# Redesigning an antibody Fv against a putative quinol monooxygenase

The target is a putative quinol monooxygenase from the Klebsiella/Raoultella group.

Target sequence: MGMHVDLLVTLQPREDRVSELHESLLQLREASLAEPGCIDYRLGRAQSPCQKFYLSERWANEQALEKHEGMLHFIEGVQRIEACCLSVEIQKLVWSE

Starting design, numbered sequentially along each chain: VH: EVKLLESGPGLVQPSQTLSLTCTVSGFSHTFFKDSWVRQPPGKGLEWIAAINDDGSKAYNSALKSRLSINRDTSKSQVFLKMNSLQTEDTAIYFCTRRETYFGTAYWGPGTMVTVSS VL: DIQMTQSPPSLSASLGDKVTITCQASQDIEYSLAWYQQKPGKAPRQLIRYSFFPQLGTPSRFSGSGSGRDFSFSISNVASEDIASYYCLQFFDKWTFGAGTKLEIK

A model of the two together, with the target as the first chain:
Amino acid sequence: MGMHVDLLVTLQPREDRVSELHESLLQLREASLAEPGCIDYRLGRAQSPCQKFYLSERWANEQALEKHEGMLHFIEGVQRIEACCLSVEIQKLVWSE
Amino acid sequence: EVKLLESGPGLVQPSQTLSLTCTVSGFSHTFFKDSWVRQPPGKGLEWIAAINDDGSKAYNSALKSRLSINRDTSKSQVFLKMNSLQTEDTAIYFCTRRETYFGTAYWGPGTMVTVSS
Amino acid sequence: DIQMTQSPPSLSASLGDKVTITCQASQDIEYSLAWYQQKPGKAPRQLIRYSFFPQLGTPSRFSGSGSGRDFSFSISNVASEDIASYYCLQFFDKWTFGAGTKLEIK
């Protein structure tokens, strides 16, 4: 009976790194979706070219998220994200019905 | 940018209770953990206690019976209390924040606490 | 609690040398290890975040490696501003600092 953990990640890319960020996020999504504790992992892009990217994530519980953040693909992924972004913000959400 | 600043009594007597305050300015865009770390003169760093952004706490096992850590989120302050001070508790006390995701760390300049007999 | 064994306790190097410091954890801590530099009278400064992931602004001559229980930190091309004490930190469960390594320049 663990409560799901829902995250929204907002990523502002560097102008010259938009394609690299997109590829890095697709790779991170693929690896993350393979984790047993990952319920959903969606990548979105703002409907204006090269503005912002969003990740909408759902994890089975806090332990699943903690395990995710200790994995090599996560650590290598966030290293690439840091190189490609001006800013990143992470929020826990409760989705409205 | 996150900045931390410690404040405390400076000089205290044995058996008294130490009260330290860490004032945090700026904003973390990810989750974080705030810790107290001390360093006796000429010696290494010793972790004392931590409080996560969700309020959960952890203590150094050797010191736990004497420690209390708390947060006032409205003032962006973290507090440490240590009971039954001894001369061995003389140290510089630092507060520090470590953010998740990128693992960025921020440190205050530290405050000296001297416990004199 | 997790113990961290850091070696050596002190190092003496010439300018331009490469030096290596090691830390061993008492249990598997995955990649949850950071490396800190502390100059006299100053607060510690994080140089390496997740065993190998440099902090922004860390000079490229500083590097880290390892996972699990065995970790290394190296300074290539040692410079005079590298005179400091260096500490590993495990943050897998609670925190534990290594005992530190004091680097001196000959």

Both the complexes and the binding outcomes described here were computed from models, not measured in the laboratory.

## 1. VH S28T, VH D54S and VH T104R

The first variant changed three VH positions: S28 in CDR-H1, D54 in CDR-H2 and T104 in CDR-H3. None of the three old side chains had a steady contact with the target.

The variant was a better predicted binder than the starting design, so all three mutations were carried into the baseline. In the model, R104 formed a salt bridge with target E82, S54 came just within reach of target E62, and T28 still touched nothing. VH H29 and VH T30 lost contacts with target I90. The likeliest reason for the gain is the new pairing of opposite charges at E82, though the three mutations were not separated.

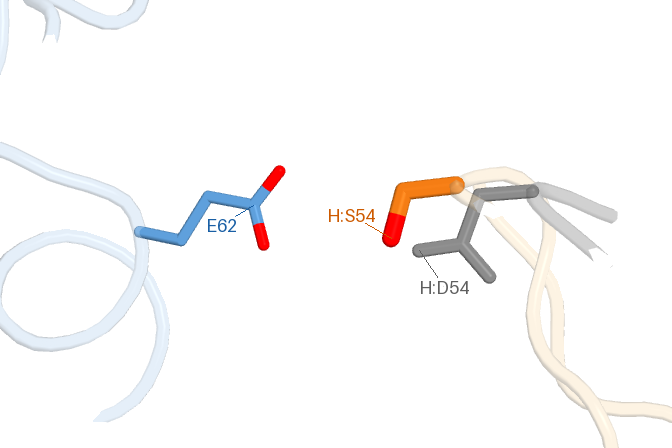
Close-up of VH D54S near target E62, with the old side chain in gray, the new one in orange and the target residue in blue. Dashes in these pictures mark polar contacts in a single prediction; the text counts only contacts that most of the models share.

## 2. VL Y50I

Y50 lies in CDR-L2, where its ring rested against target I75. This variant replaced it with isoleucine, which is smaller, aliphatic and without a hydroxyl.

The mutation was predicted to strengthen binding, and I50 joined the baseline. It kept the contact with I75, while in CDR-H3 VH T100 now met target E69 and VH Y101 reached target V9. A plausible reason is that a compact, wholly nonpolar side chain suits the greasy surface of I75 better than a bulky phenol does.

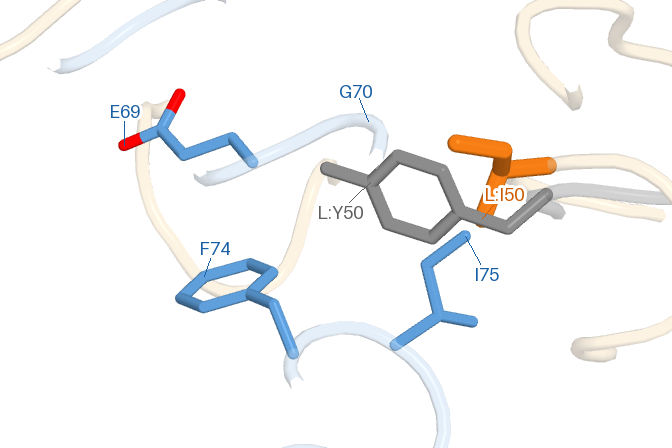
Close-up of VL Y50I with target residues E69, G70, F74 and I75.

## 3. VH T30S and VL I50L

This variant paired a mutation in CDR-H1 with one in CDR-L2. The side chain of VH T30 hydrogen-bonded to the backbone of target K92, and VL I50 sat against target I75. Both replacements are conservative: serine keeps the hydroxyl of threonine but drops a methyl, and leucine is an isomer of isoleucine.

Even so, the pair was expected to reduce affinity by a wide margin, and the baseline stayed as it was. The modeled complex was too uncertain for any new contacts to be read. Chemistry this similar does not readily explain so large a drop, and the variant cannot show which mutation was responsible.

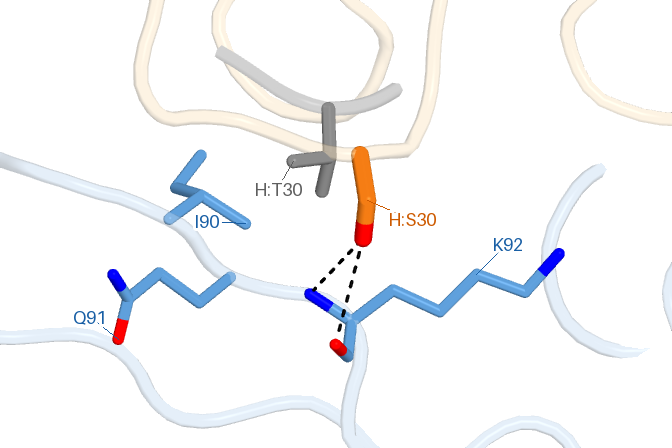
Close-up of VH T30S with target residues I90, Q91 and K92.

## 4. VH T100K, VH Y101N and VL R49K

Two of these mutations fell in CDR-H3 and one in the VL framework. VH T100 touched target E69. VH Y101 was far more engaged, packing against target V9, F74, V78 and I90 and hydrogen-bonding to target E57. VL R49 held a salt bridge with target E82.

The variant was predicted to bind much worse, and none of it was kept. No trustworthy arrangement of the interface emerged, so the new side chains cannot be assigned contacts. Replacing an aromatic ring with a small, polar asparagine amid four hydrophobic residues is a reasonable suspect, but the two lysines changed at the same time.

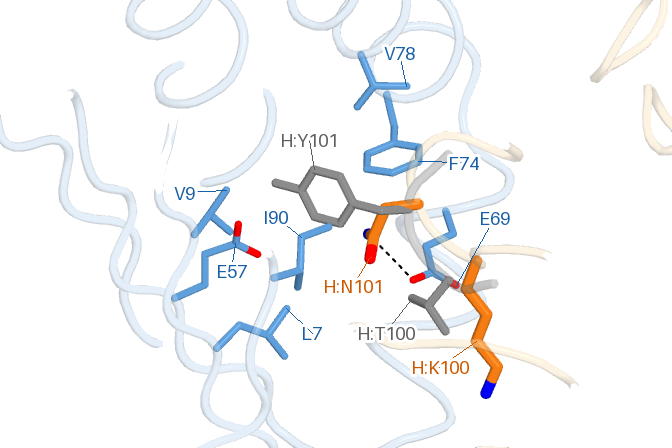
Close-up of VH Y101N and VH T100K with target residues L7, V9, E57, E69, F74, V78 and I90.

## 5. VH F31Y, VH S56D and VL F53Y

Here two phenylalanines gained hydroxyls and a serine became an acid. VH F31, in CDR-H1, packed on target L7, I90 and K92. VH S56, in CDR-H2, only grazed target E62. VL F53, in CDR-L2, covered target I75, V78 and Q79.

The predicted affinity was essentially unchanged, and the baseline was retained. VH Y31 kept its old contacts, added target L65 and hydrogen-bonded to target E69. VL Y53 gained a hydrogen bond to target E82 but gave up V78. VH D56 placed a negative charge near that of E62. The new polar contacts may have been offset by this repulsion and the lost packing.

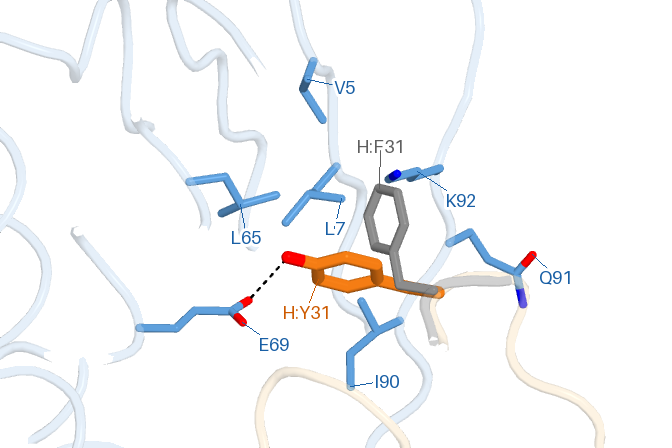
Close-up of VH F31Y with target residues V5, L7, L65, E69, I90, Q91 and K92.

## 6. VH S56N and VL S32F

This variant returned to VH S56, still only grazing target E62, and also changed VL S32 in CDR-L1, which had no steady contact with the target.

Together the mutations were expected to enhance affinity, and both entered the baseline. VH N56 hydrogen-bonded to E62, and VL F32 packed on target G70, while VH T100 lost its contact with target E69. Asparagine is polar but uncharged, so it can bond to a glutamate without repelling it, and phenylalanine adds nonpolar surface. Either or both could account for the gain.

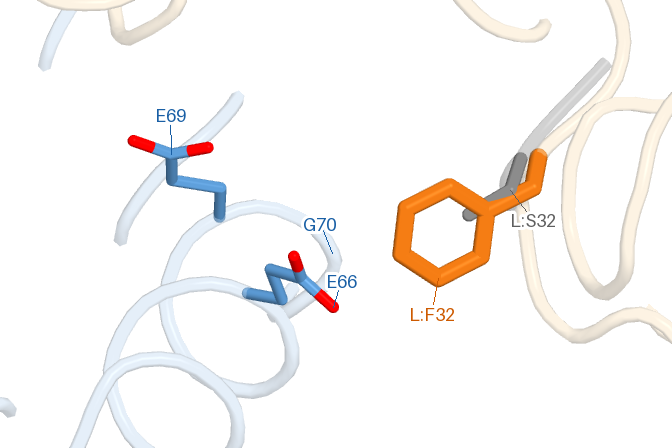
Close-up of VL S32F with target residues E66, E69 and G70.

## 7. VL I50Y

This single mutation put tyrosine back at VL position 50, now in the improved background. I50 was packing on target I75.

The result was a large predicted loss, and isoleucine stayed. Y50 still touched I75, and VH T100 and VL F32 both picked up contacts with target E69, so the contact list does not explain the drop. It does agree with the earlier Y50I result. The larger, hydroxyl-bearing ring may simply fit less comfortably here.

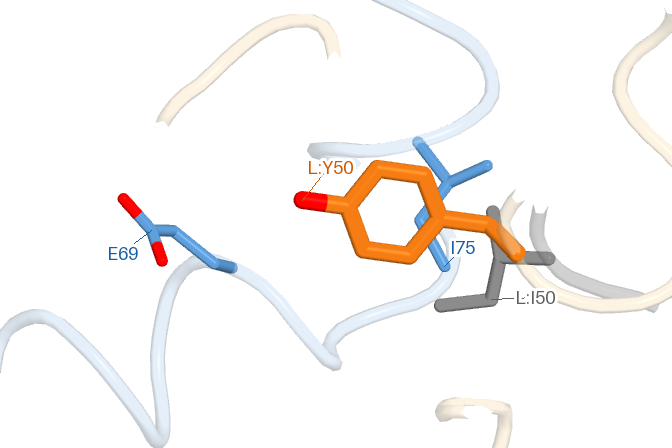
Close-up of VL I50Y with target residues E69 and I75.

## 8. VL I50Y and VL F53L

The same tyrosine was tried with a second CDR-L2 mutation, F53L. In the baseline, I50 met target I75, and F53 packed on target I75, V78 and Q79.

This variant was a poorer predicted binder, and the baseline held. L53 preserved all three contacts of the phenylalanine, and Y50 added target F74. Elsewhere, the hydrogen bond from VH N56 to target E62 disappeared, as did the contacts of VH R104 and VL L56 with target E82. Losing those polar and charged pairings may have contributed to the decline.

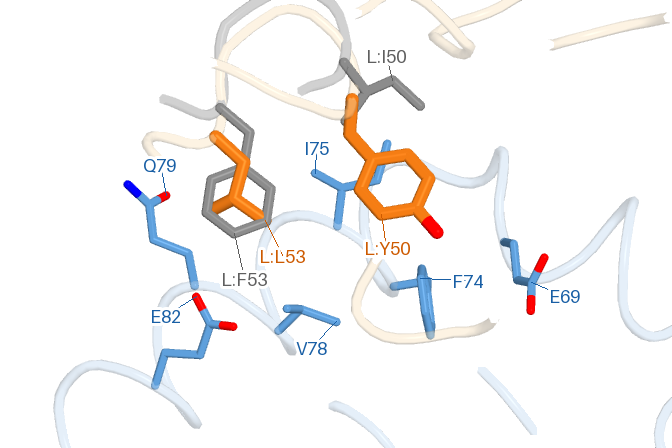
Close-up of VL F53L and VL I50Y with target residues E69, F74, I75, V78, Q79 and E82.

## 9. VL R49Y

VL R49 is a framework residue just before CDR-L2, and its salt bridge with target E82 was still in place. This variant changed it alone, to tyrosine.

Binding was predicted to weaken severely, so arginine was kept. The modeled interface could not be resolved with confidence, leaving no new contacts to compare. The natural inference is that tyrosine, which is normally uncharged, cannot replace the positive charge facing E82.

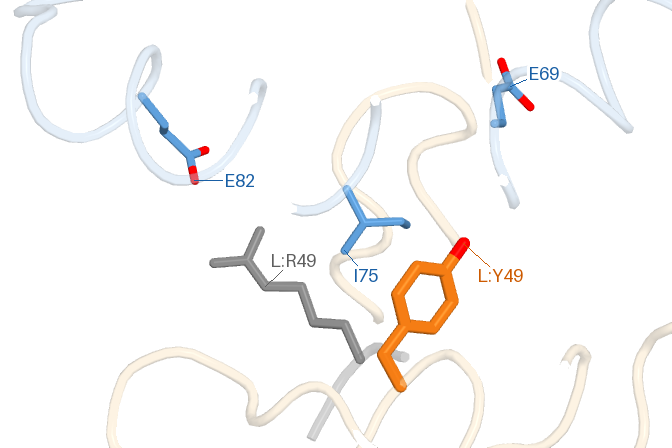
Close-up of VL R49Y with target residues E69, I75 and E82.

## 10. VH T100R

VH T100, in CDR-H3, was only marginally in contact with target E69. Arginine gave it length and a positive charge near an acidic stretch of the target.

The variant was predicted to bind about as well as the baseline, which was left unchanged. R100 formed salt bridges with target E62 and E69 but also came close to the like charge of target K92. VH N56 lost its hydrogen bond to E62, and VH Y101 exchanged its contact with target V78 for others with target L7, E57 and L65. The new attractions were probably balanced by these costs.

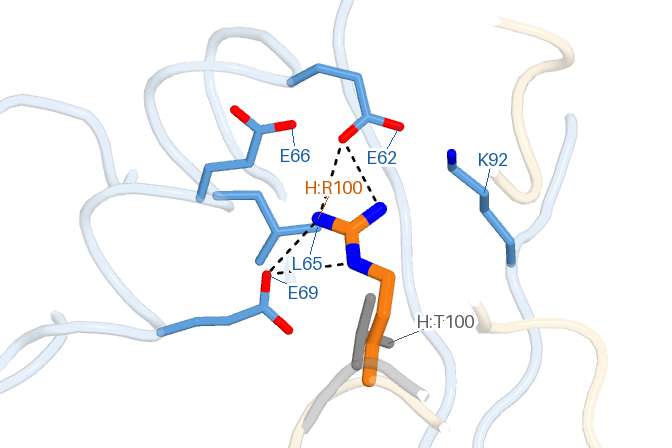
Close-up of VH T100R with target residues E62, L65, E66, E69 and K92.

## 11. VH H29N, VL I50Y and VL F53L

This variant joined the two CDR-L2 mutations to H29N in CDR-H1. VH H29 packed on target I90, VL I50 on I75, and VL F53 on I75, V78 and Q79.

It was predicted to bind worse, and nothing was carried forward. VH N29 stayed against I90, VL Y50 touched target F74 and I75, and VL L53 let go of I75. The VH R104 salt bridge with target E82 was also lost, which may have hurt, although three mutations share the result.

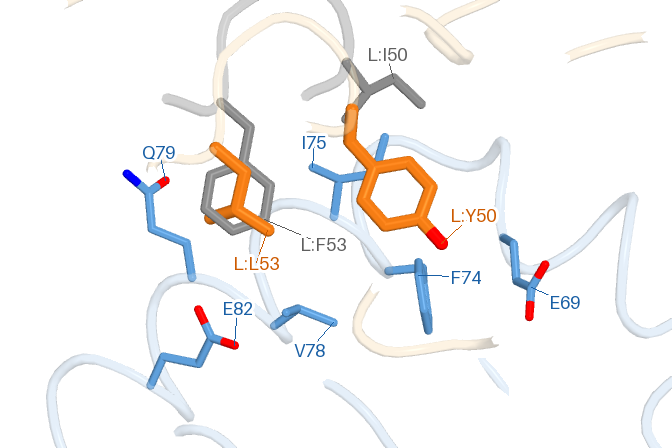
Close-up of VL F53L and VL I50Y with target residues E69, F74, I75, V78, Q79 and E82.

## 12. VH H29N

Here the CDR-H1 mutation was tested alone, with H29 again packed on target I90.

There was no meaningful predicted change, and histidine remained in the baseline. N29 made only marginal contact with I90, while VL F32 gained one with target E69. The contact at position 29 appears to contribute little, since a smaller polar side chain was tolerated.

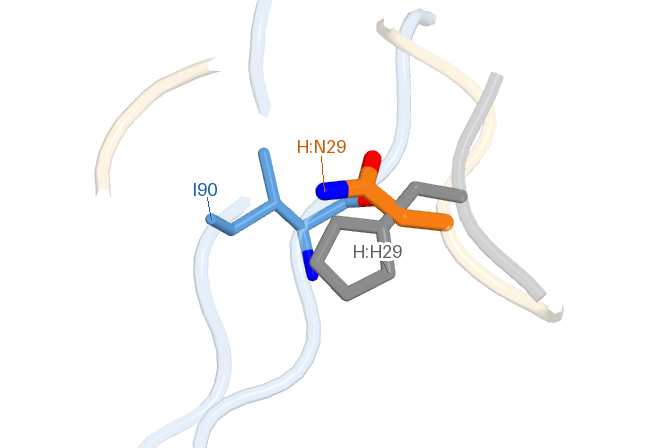
Close-up of VH H29N with target residue I90.

## 13. VH F102L

VH F102, in CDR-H3, packed on target V78, E82, V88 and I90. Leucine is also hydrophobic, but smaller and not aromatic.

The predicted affinity stayed level, and phenylalanine was kept. L102 held on to V88 and I90 but lost V78 and E82. The VH R104 salt bridge with E82 disappeared too, while VH Y101 gained contacts with target L7 and E57. Leucine probably supplies enough nonpolar surface for this patch.

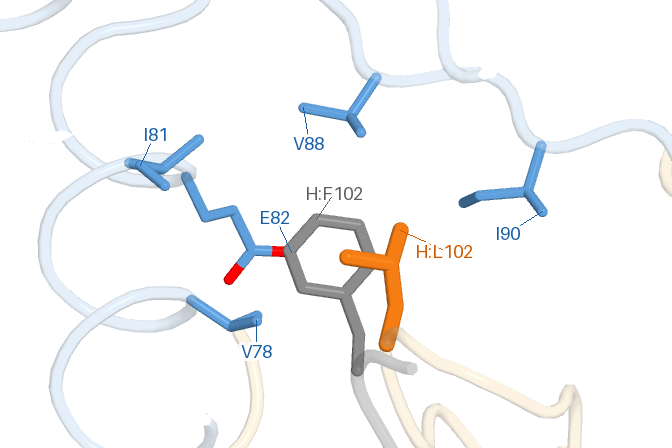
Close-up of VH F102L with target residues V78, I81, E82, V88 and I90.

## 14. VL F92N

VL F92 lies in CDR-L3 and had no steady contact with the target. The variant exchanged its ring for a small polar side chain.

It was predicted to match the baseline, which did not change. N92 made no steady contact either, and the only difference noted was VL F32 touching target E69. A position this far from the target would be expected to have little direct influence.

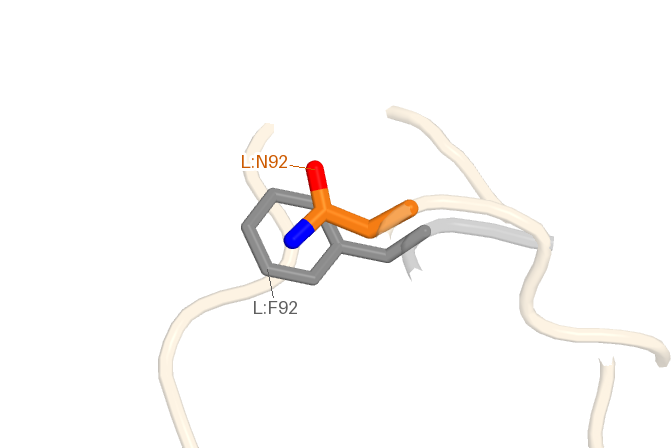
Close-up of VL F92N, with no target residue close enough to be drawn.

## 15. VH F102L, VL I50Y and VL F53L

This variant combined F102L in CDR-H3 with the CDR-L2 pair. VH F102 packed on target V78, E82, V88 and I90, VL I50 on I75, and VL F53 on I75, V78 and Q79.

The combination brought a predicted loss, and the baseline was retained. VH L102 gave up only E82, VL L53 kept its contacts, and VL Y50 reached target E69, F74 and I75. The polar links from VH N56 to target E62 and from VH R104 to E82 were both absent. F102L had been neutral alone, so the CDR-L2 changes are the likelier source of the loss.

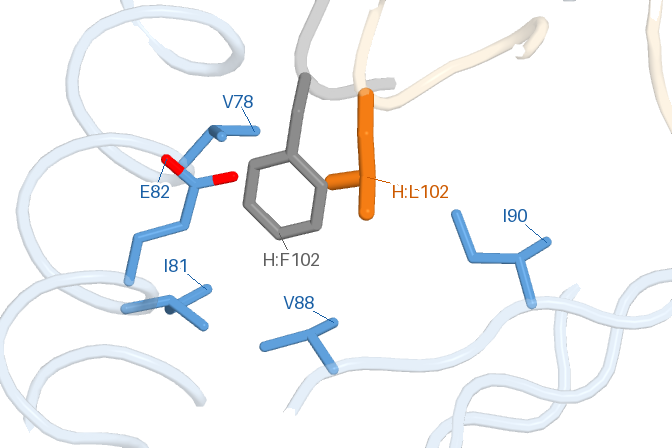
Close-up of VH F102L with target residues V78, I81, E82, V88 and I90.

## 16. VL R49S and VL F52Y

VL R49 again supplied the salt bridge with target E82, while VL F52, in CDR-L2, packed on target L72, I75 and E76. The variant made the first a short, neutral serine and added a hydroxyl to the second.

It was a far poorer predicted binder, and neither mutation was adopted. No dependable picture of the new contacts was available. Loss of the positive charge is a likely contributor, given the result for R49Y, but the effect of F52Y cannot be separated.

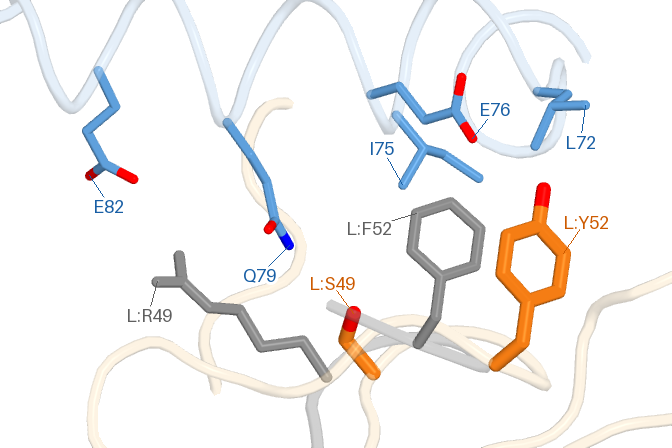
Close-up of VL F52Y and VL R49S with target residues L72, I75, E76, Q79 and E82.

## The resulting design

The best design was the variant from trial 6, carrying VH S28T, D54S, S56N and T104R with VL S32F and Y50I. Its predicted gain over the starting design was large.

Final design: VH: EVKLLESGPGLVQPSQTLSLTCTVSGFTHTFFKDSWVRQPPGKGLEWIAAINDSGNKAYNSALKSRLSINRDTSKSQVFLKMNSLQTEDTAIYFCTRRETYFGRAYWGPGTMVTVSS VL: DIQMTQSPPSLSASLGDKVTITCQASQDIEYFLAWYQQKPGKAPRQLIRISFFPQLGTPSRFSGSGSGRDFSFSISNVASEDIASYYCLQFFDKWTFGAGTKLEIK

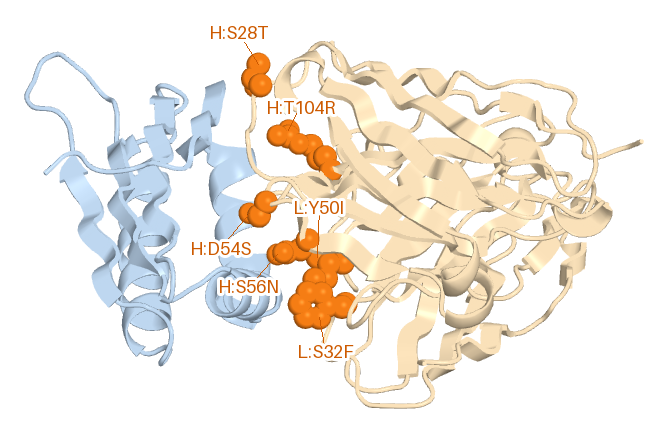
The whole final complex, with the target in pale blue, the binder in pale orange and the side chains that differ from the start shown as orange spheres.

## What this target wants from a binder

The predictions favor a binder that covers a hydrophobic surface and answers the acidic residues around it. On the VH side, Y101 sits among target V9, F74, V78 and I90 and also hydrogen-bonds to E57. An aromatic residue with a hydroxyl suits that mixed setting, although its one replacement, asparagine, was tested only alongside other changes. Position 102 needs nonpolar bulk, and leucine served about as well as phenylalanine. F31 also packs on the hydrophobic surface, and tyrosine there was tolerated within a neutral combination.

On the VL side, position 50 is the clearest lesson about shape: isoleucine was favored over tyrosine in both direct comparisons, even though both touch target I75. Leucine remains unresolved, because it was tried only with another mutation. F52 and F53 contribute further nonpolar contacts, but no variant isolated either one.

Charge matters most clearly at VL R49, opposite target E82. Tyrosine alone caused a large predicted loss, and the variants containing serine or lysine also fell sharply, so the predictions favor keeping arginine. VH R104 faces the same glutamate and arrived with a gain, but its salt bridge also vanished from a variant that held level, so its own value is uncertain. Near target E62, a neutral hydrogen-bonding residue such as VH N56 looks preferable to an acid, though neither was tested alone.

The things to avoid, then, are losing the positive charge at VL 49 and restoring tyrosine at VL 50. Adding charge is not a sure improvement either: VH T100R gained two salt bridges and no predicted affinity. VH position 29 and VL position 92 tolerated asparagine, which makes them more promising places to vary the sequence than to seek stronger binding.